Scientist: What is the target, and where does the binder sit?

Colleague: It is a CheW-like domain-containing protein from Gammaproteobacteria, possibly just one domain of it. The site spans strands, loops and helical residues, and a 64-residue minibinder meets it with a helix, two strands and loops. Every structure and effect here is computed, not measured.

Scientist: The target sequence is MQQLTSDQQTKEALPCLLIPMQGGRIVLPNVTMAELIPFQAPQPTSAQAQWILGSIEWRGTMIPVISYEAFCDQRSGPQGQDLRVAVVNAPNGESGGLRFFGLVTQGIPSLIKLEEAAIKENQNSNLLKGQKMAVTLETGHAVIPDLDMIEQAILAEKWQ

The starting binder is MKKLTKKQISSLIFKSLAEQGIKAYKTLKKSMPGVKTEKKKFRVENPDGTIKEYTVPYNPDLFQ

Computed backbone of the complex, before any changes:
């Protein structure tokens, strides 16, 4: 494919997913998502945190499924139609006790190639629990989630 | 700390994404070693003006 310019565009464009959520979009590197699967009603667990919806079987193992919005204290849980589960590669799964967890999405993530010039900090946002950075993209606002915080919070619960 | 330039802020945002991607890649490689990944370079300007280069993995087949 021929490019219009030969400068640095491809070196600085990061493949990311824009993941639709009830309260807005989150953005993550595309390698963060292991798989997108249809929503399955999670099985109950002993976890007391309301943002842990339960567990599901995925590829022969049980993984916790969470509501990101509830984790951030924005909403009480997923609602509506077109729900999916984005199975996430946990950031410390190589050495930690949790390799995967599911995030309930409000639809299908889209791929973007994020260039540095197209991304700006959203100066008007106060970050909530679980939000690492609020950003402004050409297509509107998004949040970079704090996956390390989410992972550690799941590990503190009896989700199995 | 002095106020950061718009360029420095953008670089910190890319640094945050790159770091999360690298960590997710380590989990992916250990748990699902057959998944295809490719790499793309990403440059971050530190507040002191130095440049750090990140090599960030991505899945070329996801949502193609």
């Amino acid at each position: 494919m021929q490019q219009l310019t030969s400068d640095q565009q491809t070196k600085e464009a990061l493949p990311c997913l824009l993941i639709p959520m009830q309260g807005g979009r989150i953005v993550l590197p595309n390698v963060t998502m292991a798989e997108l699967i249809p929503f399955q009603a999670p099985q109950p667990t002993s976890a007391q945190a309301q943002w842990i919806l339960g567990s599901i079987e995925w590829r022969g193992t049980m993984i916790p499924v969470i509501s990101y919005e509830a984790f951030c204290d924005q909403r009480s849980g997923p609602q509506g139609q077109d729900l999916r589960v984005a199975v996430v590669n946990a950031p410390n799964g190589e050495s930690g006790g949790l390799r995967f967890f599911g995030l309930v999405t409000q639809g299908i993530p889209s791929l973007i190639k994020l260039e540095e010039a197209a991304i700006k900090e959203n100066q008007n946002s106060n970050l909530l629990k679980g939000q690492k950075m609020a950003v402004t993209l050409e297509t509107g606002h998004a949040v970079i989630p704090d996956l390390d915080m989410i992972e550690q919070a799941i590990l503190a619960e009896k989700w199995q | 700390m002095k106020k950061l330039t718009k360029k420095q802020i953008s670089s910190l945002i890319f640094k945050s994404l790159a770091e999360q991607g690298i960590k997710a890649y380590k989990t992916l490689k250990k748990s699902m070693p057959g998944v295809k990944t490719e790499k793309k370079k990403f440059r971050v300007e530190n507040p002191d003006g130095t440049i750090k280069e990140y090599t960030v993995p991505y899945n070329p087949d996801l949502f193609q």

Each mutant is compared with the incumbent, the best design so far. What do L12F, I13Y and L17Y do in the binder's helix?

Colleague: Together they are computed to be neutral, so the starting design stays. Binder F12 rests more fully against target M133, Y13 hydrogen-bonds to target E121, and Y17 bonds to the backbone of target L28 but leaves I144. The rings seem to trade contacts without net benefit.

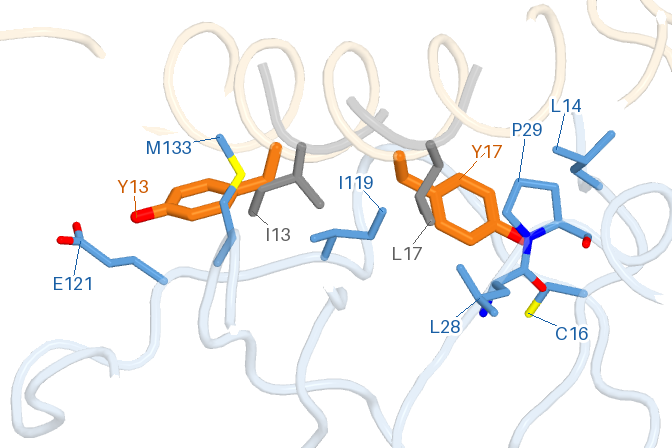
Binder edits L17Y and I13Y near target L28, E121 and M133, with old side chains gray, new ones orange and target residues blue. Dashes in these pictures mark polar contacts in a single prediction; the text goes by what most predictions agree on, which may be fewer bonds.

Scientist: And K23L, further along the helix?

Colleague: It is computed to be strongly favorable and becomes the incumbent. Lysine and leucine both lie against target P91, and the edit gives up a salt bridge to target D148. A nonpolar side chain probably suits the proline ring better, while an exposed salt bridge may be worth little.

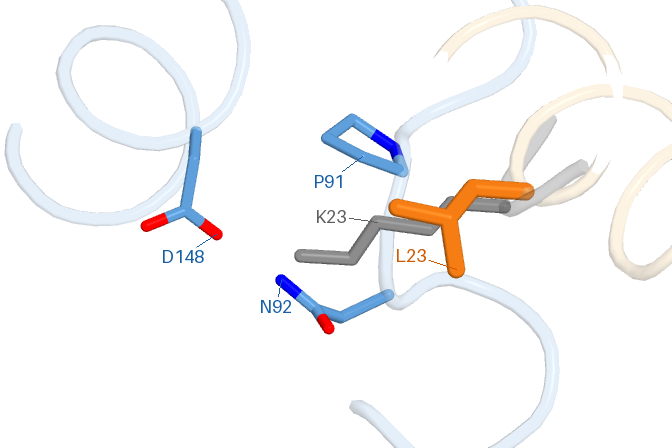
K23L beside target P91, N92 and D148.

Scientist: What about S11K, early in the helix?

Colleague: That is computed to be very unfavorable. The serine hydrogen-bonds to target E116, whereas lysine only leans against it. Despite the opposite charges, no salt bridge appears, so the short hydroxyl seems better placed.

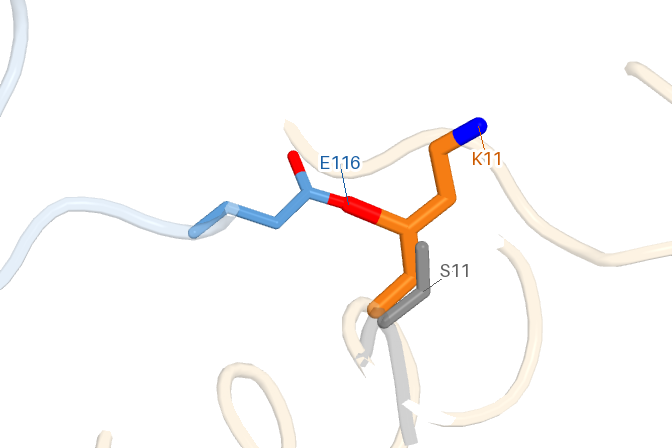
S11K beside target E116.

Scientist: How does K26L fare in the same helix?

Colleague: It is computed to be highly unfavorable. The lysine lies along target E94, while leucine finds no lasting partner. A long, positive side chain plausibly suits this acidic neighbor.

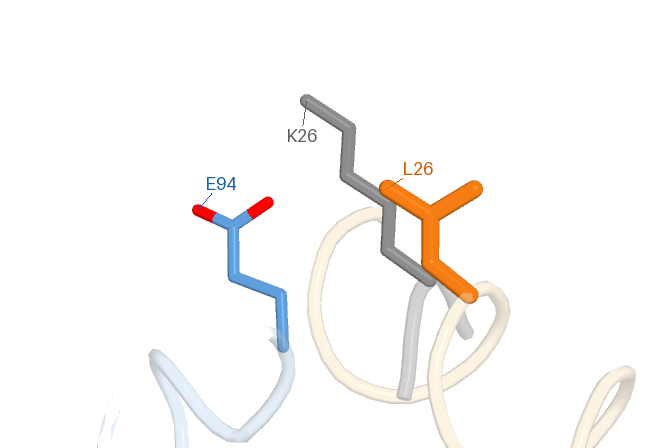
K26L beside target E94.

Scientist: Suppose we combine F14W and K30N in the helix with P57L in the second strand?

Colleague: The combination is computed to be severely unfavorable. In the incumbent, F14 nestles among target L14, E115, E116 and I119, K30 meets target E94, and P57 grazes target V31. The mutant cannot be placed reliably on the target, so no single edit can be blamed.

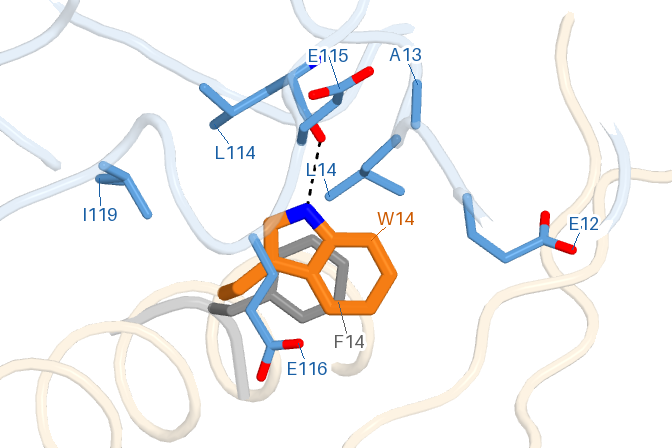
F14W, with target L14, E116 and I119 among its neighbors.

Scientist: What does S31Y do at the helix's end?

Colleague: It is computed to be favorable and joins K23L in the incumbent. Serine hydrogen-bonds to target R99 and touches F100. Tyrosine instead bonds to the backbone of target G93 and lies against G93, R99 and F100, probably covering this patch more fully.

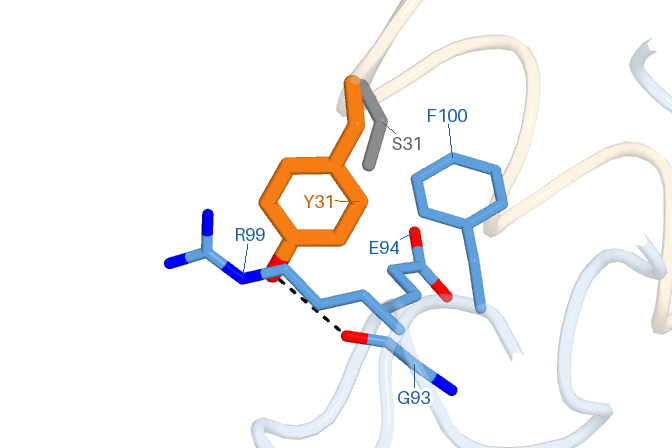
S31Y among target G93, E94, R99 and F100.

Scientist: And reverting with L23K?

Colleague: The reversal is computed to be unfavorable, so leucine stays. Lysine keeps the contact with target P91 and restores the salt bridge to D148, which again suggests that nonpolar character matters more here.

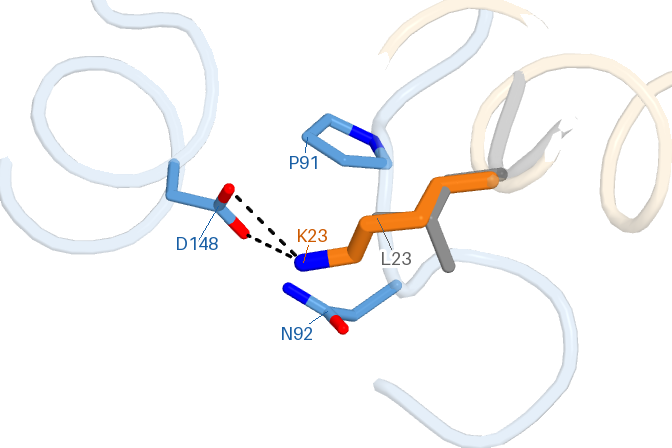
L23K near target P91, N92 and D148.

Scientist: What happens with S16E, in mid-helix?

Colleague: It is computed to be neutral and is not kept. Glutamate replaces a hydrogen bond to target K132 with a salt bridge, keeps touching M133 and reaches I144. Binder A24 and L28 lose contacts elsewhere, which may offset that.

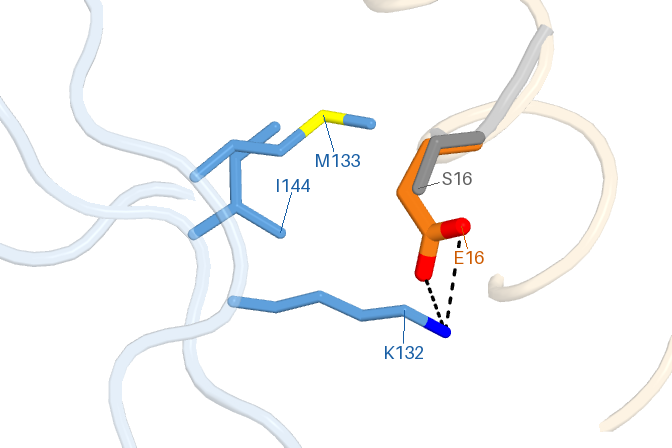
S16E with target K132, M133 and I144.

Scientist: How about F14Y?

Colleague: This edit is computed to be sharply unfavorable. Tyrosine keeps phenylalanine's neighbors and adds hydrogen bonds to the backbone of target L14 and L114, so the contacts alone don't explain it. Perhaps a hydroxyl is costly to fit into this partly nonpolar pocket.

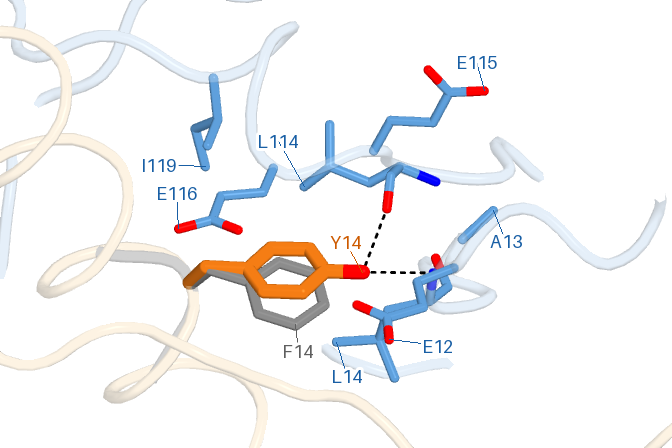
F14Y near target L14, L114, E116 and I119.

Scientist: And F42W, in the first strand?

Colleague: It too is computed to be very unfavorable. Phenylalanine lies along target E12, A13 and L14. Tryptophan adds P15 and bonds to the backbone of E12 and A13, but binder K40 loses its own bond to A13. The bulkier ring may disturb the fit.

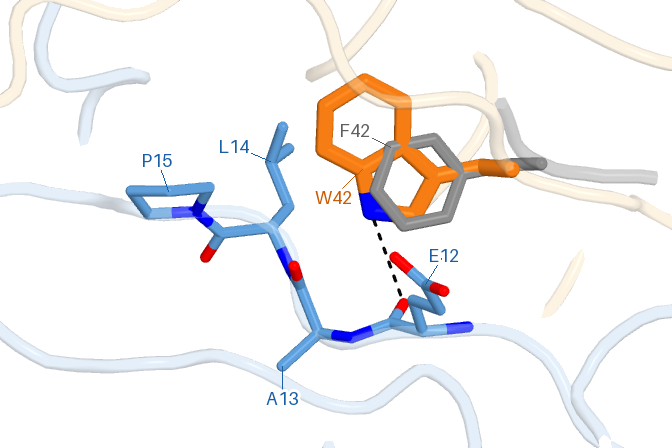
F42W along target E12, A13, L14 and P15.

Scientist: What of M32F, in the loop after the helix?

Colleague: The swap is computed to be neutral, and methionine stays. Both residues touch target W58, R59 and F100, and phenylalanine adds A34. This patch seems to accept either large nonpolar side chain.

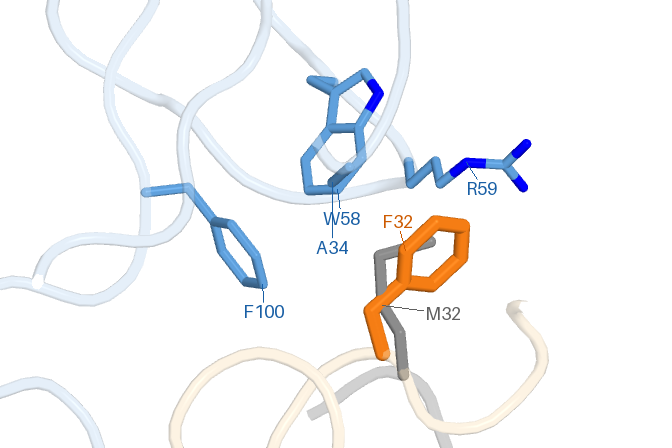
M32F with target A34, W58, R59 and F100.

Scientist: What about G21H and L23M in the helix, plus N59E in the terminal loop?

Colleague: The trio is computed to be strongly unfavorable. In the incumbent, G21 skims target P29, V31 and T32, L23 meets target P91, and N59 makes a backbone hydrogen bond with target N30. The mutant has no trustworthy modelled position. Histidine might crowd the space glycine leaves, but that edit is not isolated.

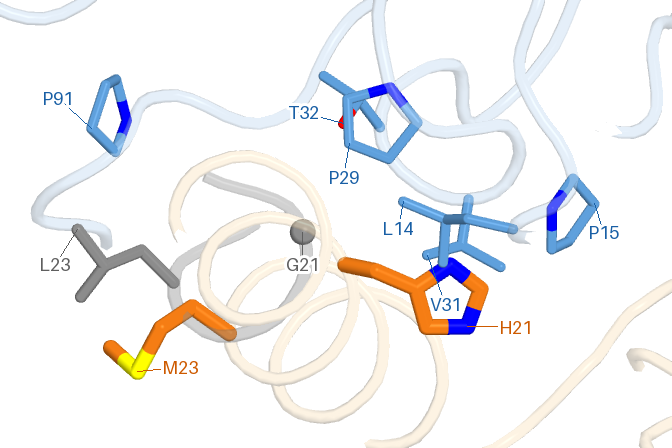
G21H and L23M near target P29, V31, T32 and P91.

Scientist: And Y25E in the helix, E38K in the first strand and L62I in the terminal loop?

Colleague: Their joint effect is computed to be neutral, so none is adopted. Binder position 25 still touches target V31, and position 38 has no stable partner either way. I62 keeps target N30 and M33, adding L17 and a backbone bond to N30, to no evident advantage.

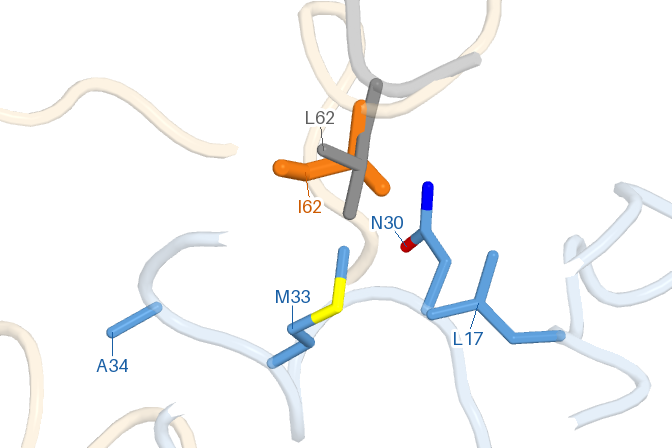
L62I among target L17, N30, M33 and A34.

Scientist: Does Y31H change anything?

Colleague: It is computed to be neutral, leaving tyrosine in place. Histidine preserves the bond to the backbone of target G93 and the contacts with R99 and F100. A ring bearing a hydrogen-bond donor may be all this position needs.

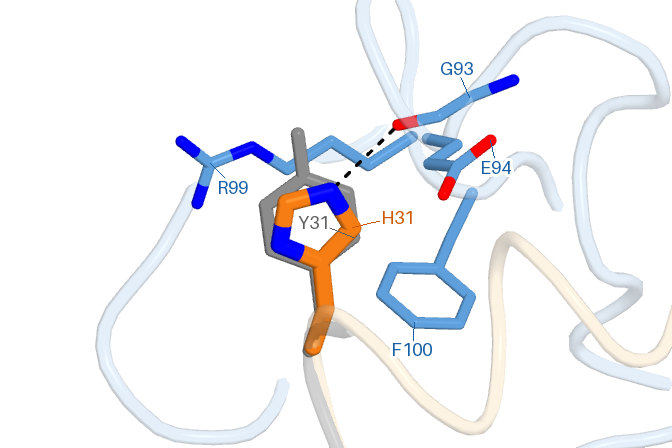
Y31H beside target G93, R99 and F100.

Scientist: What if S16E comes with L62I and F63L in the terminal loop?

Colleague: This mutant is computed to be favorable, and all three edits enter the incumbent. E16 forms its salt bridge with target K132, and I62 keeps target N30 and M33. Binder L63 retains target M33, L36 and P109 while exchanging L17 and I108 for L111. Since S16E alone is neutral, the loop edits may contribute, but neither is tested singly.

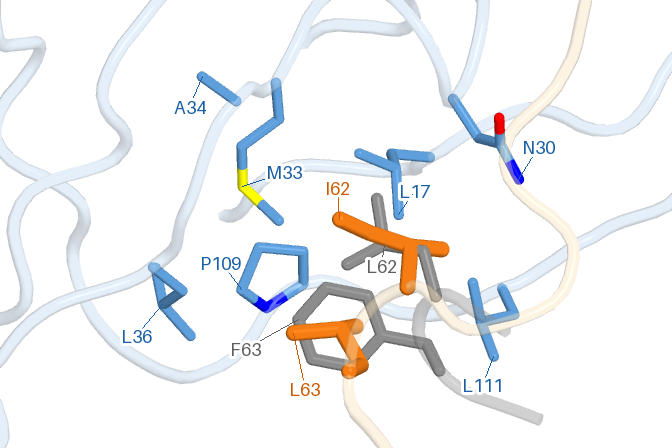
F63L and L62I near target N30, M33, L36, P109 and L111.

Scientist: How does Y58N do, in the second strand?

Colleague: It is computed to be highly unfavorable. Tyrosine rests against target P15, whereas asparagine only brushes target N30, and binder K40 loses its bond to target A13. Stacking a ring on proline probably steadies this end of the interface.

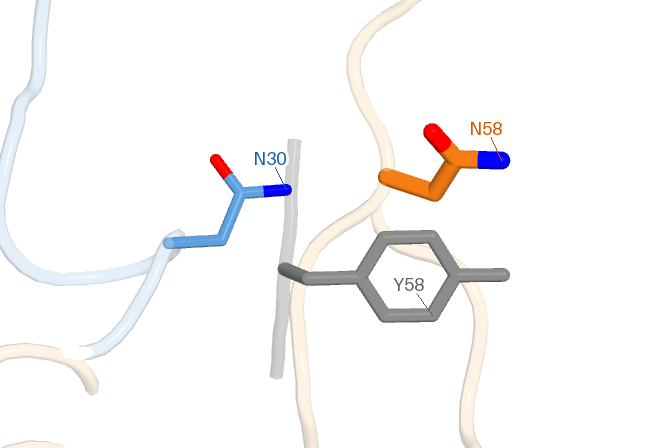
Y58N near target N30, with the old binder laid onto the new pose.

Scientist: And E16D, F42A and L63Q together?

Colleague: That set is computed to be severely unfavorable. Binder D16 keeps the salt bridge to target K132 but leaves M133 and I144. A42 hardly reaches target E12, and Q63 only skirts the nonpolar patch around target L36 and P109. Lost packing is a likely cause, though the blame can't be divided.

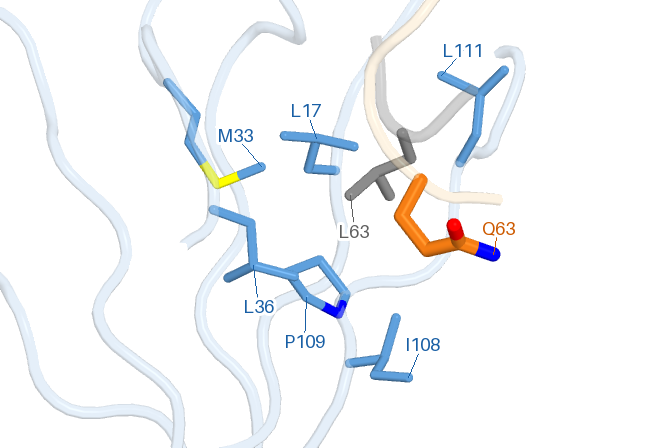
L63Q near target M33, L36, P109 and L111.

Scientist: What does E16L do?

Colleague: The edit is computed to be neutral, so glutamate remains. Leucine touches target K132 and I144, giving up M133 and the salt bridge. That charge pair appears dispensable.

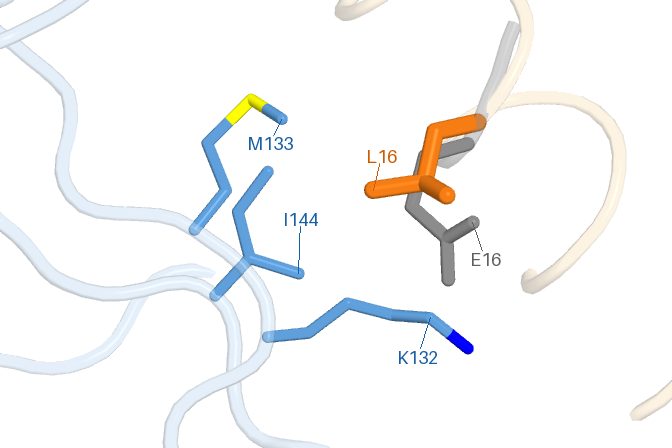
E16L beside target K132, M133 and I144.

Scientist: And Y58D?

Colleague: It is computed to be very unfavorable and is dropped. Aspartate still touches target P15 and hydrogen-bonds to N30, but binder K40 again loses target A13, and I62 and L63 each lose a contact. As with asparagine, a small polar group seems a poor substitute for the ring.

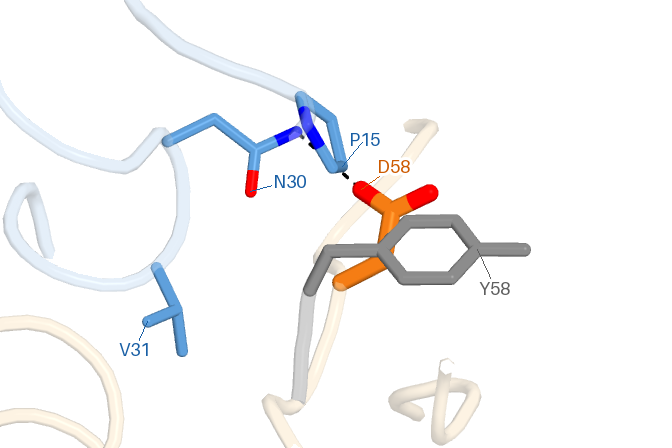
Y58D near target P15, N30 and V31.

Scientist: Which design is best overall?

Colleague: The one carrying S16E, K23L, S31Y, L62I and F63L. It is computed to be far more favorable than the start, and its interface is predicted with confidence.

Its sequence is MKKLTKKQISSLIFKELAEQGILAYKTLKKYMPGVKTEKKKFRVENPDGTIKEYTVPYNPDILQ

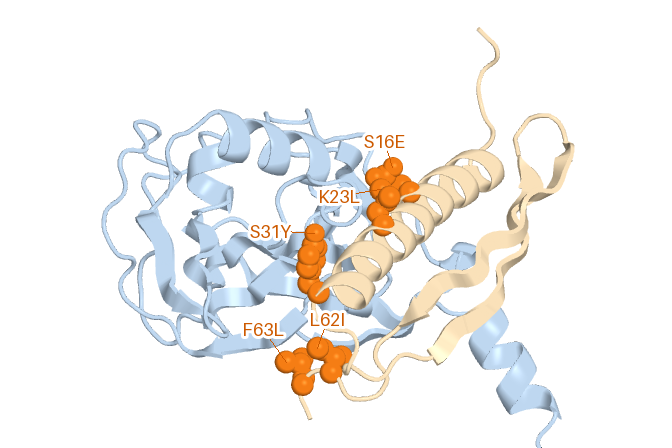
The final complex, target pale blue and binder pale orange, with side chains that differ from the start as orange spheres.

Scientist: So what does this target want from a binder?

Colleague: Along the binder's helix, the predictions favor serine at 11 for target E116, phenylalanine at 14 between target L14 and I119, leucine at 23 against target P91, and lysine at 26 beside target E94. At 31 they favor tyrosine or histidine, reaching target G93, R99 and F100. In the strands, they favor phenylalanine at 42 along target E12 to L14 and tyrosine at 58 over target P15. The best design also sets isoleucine and leucine at 62 and 63 against target M33, though their separate roles are uncertain. Position 16 accepts serine, glutamate or leucine, and 32 accepts methionine or phenylalanine.

The predictions argue against lysine at 11 or 23, leucine at 26, tyrosine at 14, tryptophan at 42 and small polar residues at 58. Throughout, they appear to favor a well-fitted side chain over one that merely adds a hydrogen bond or salt bridge.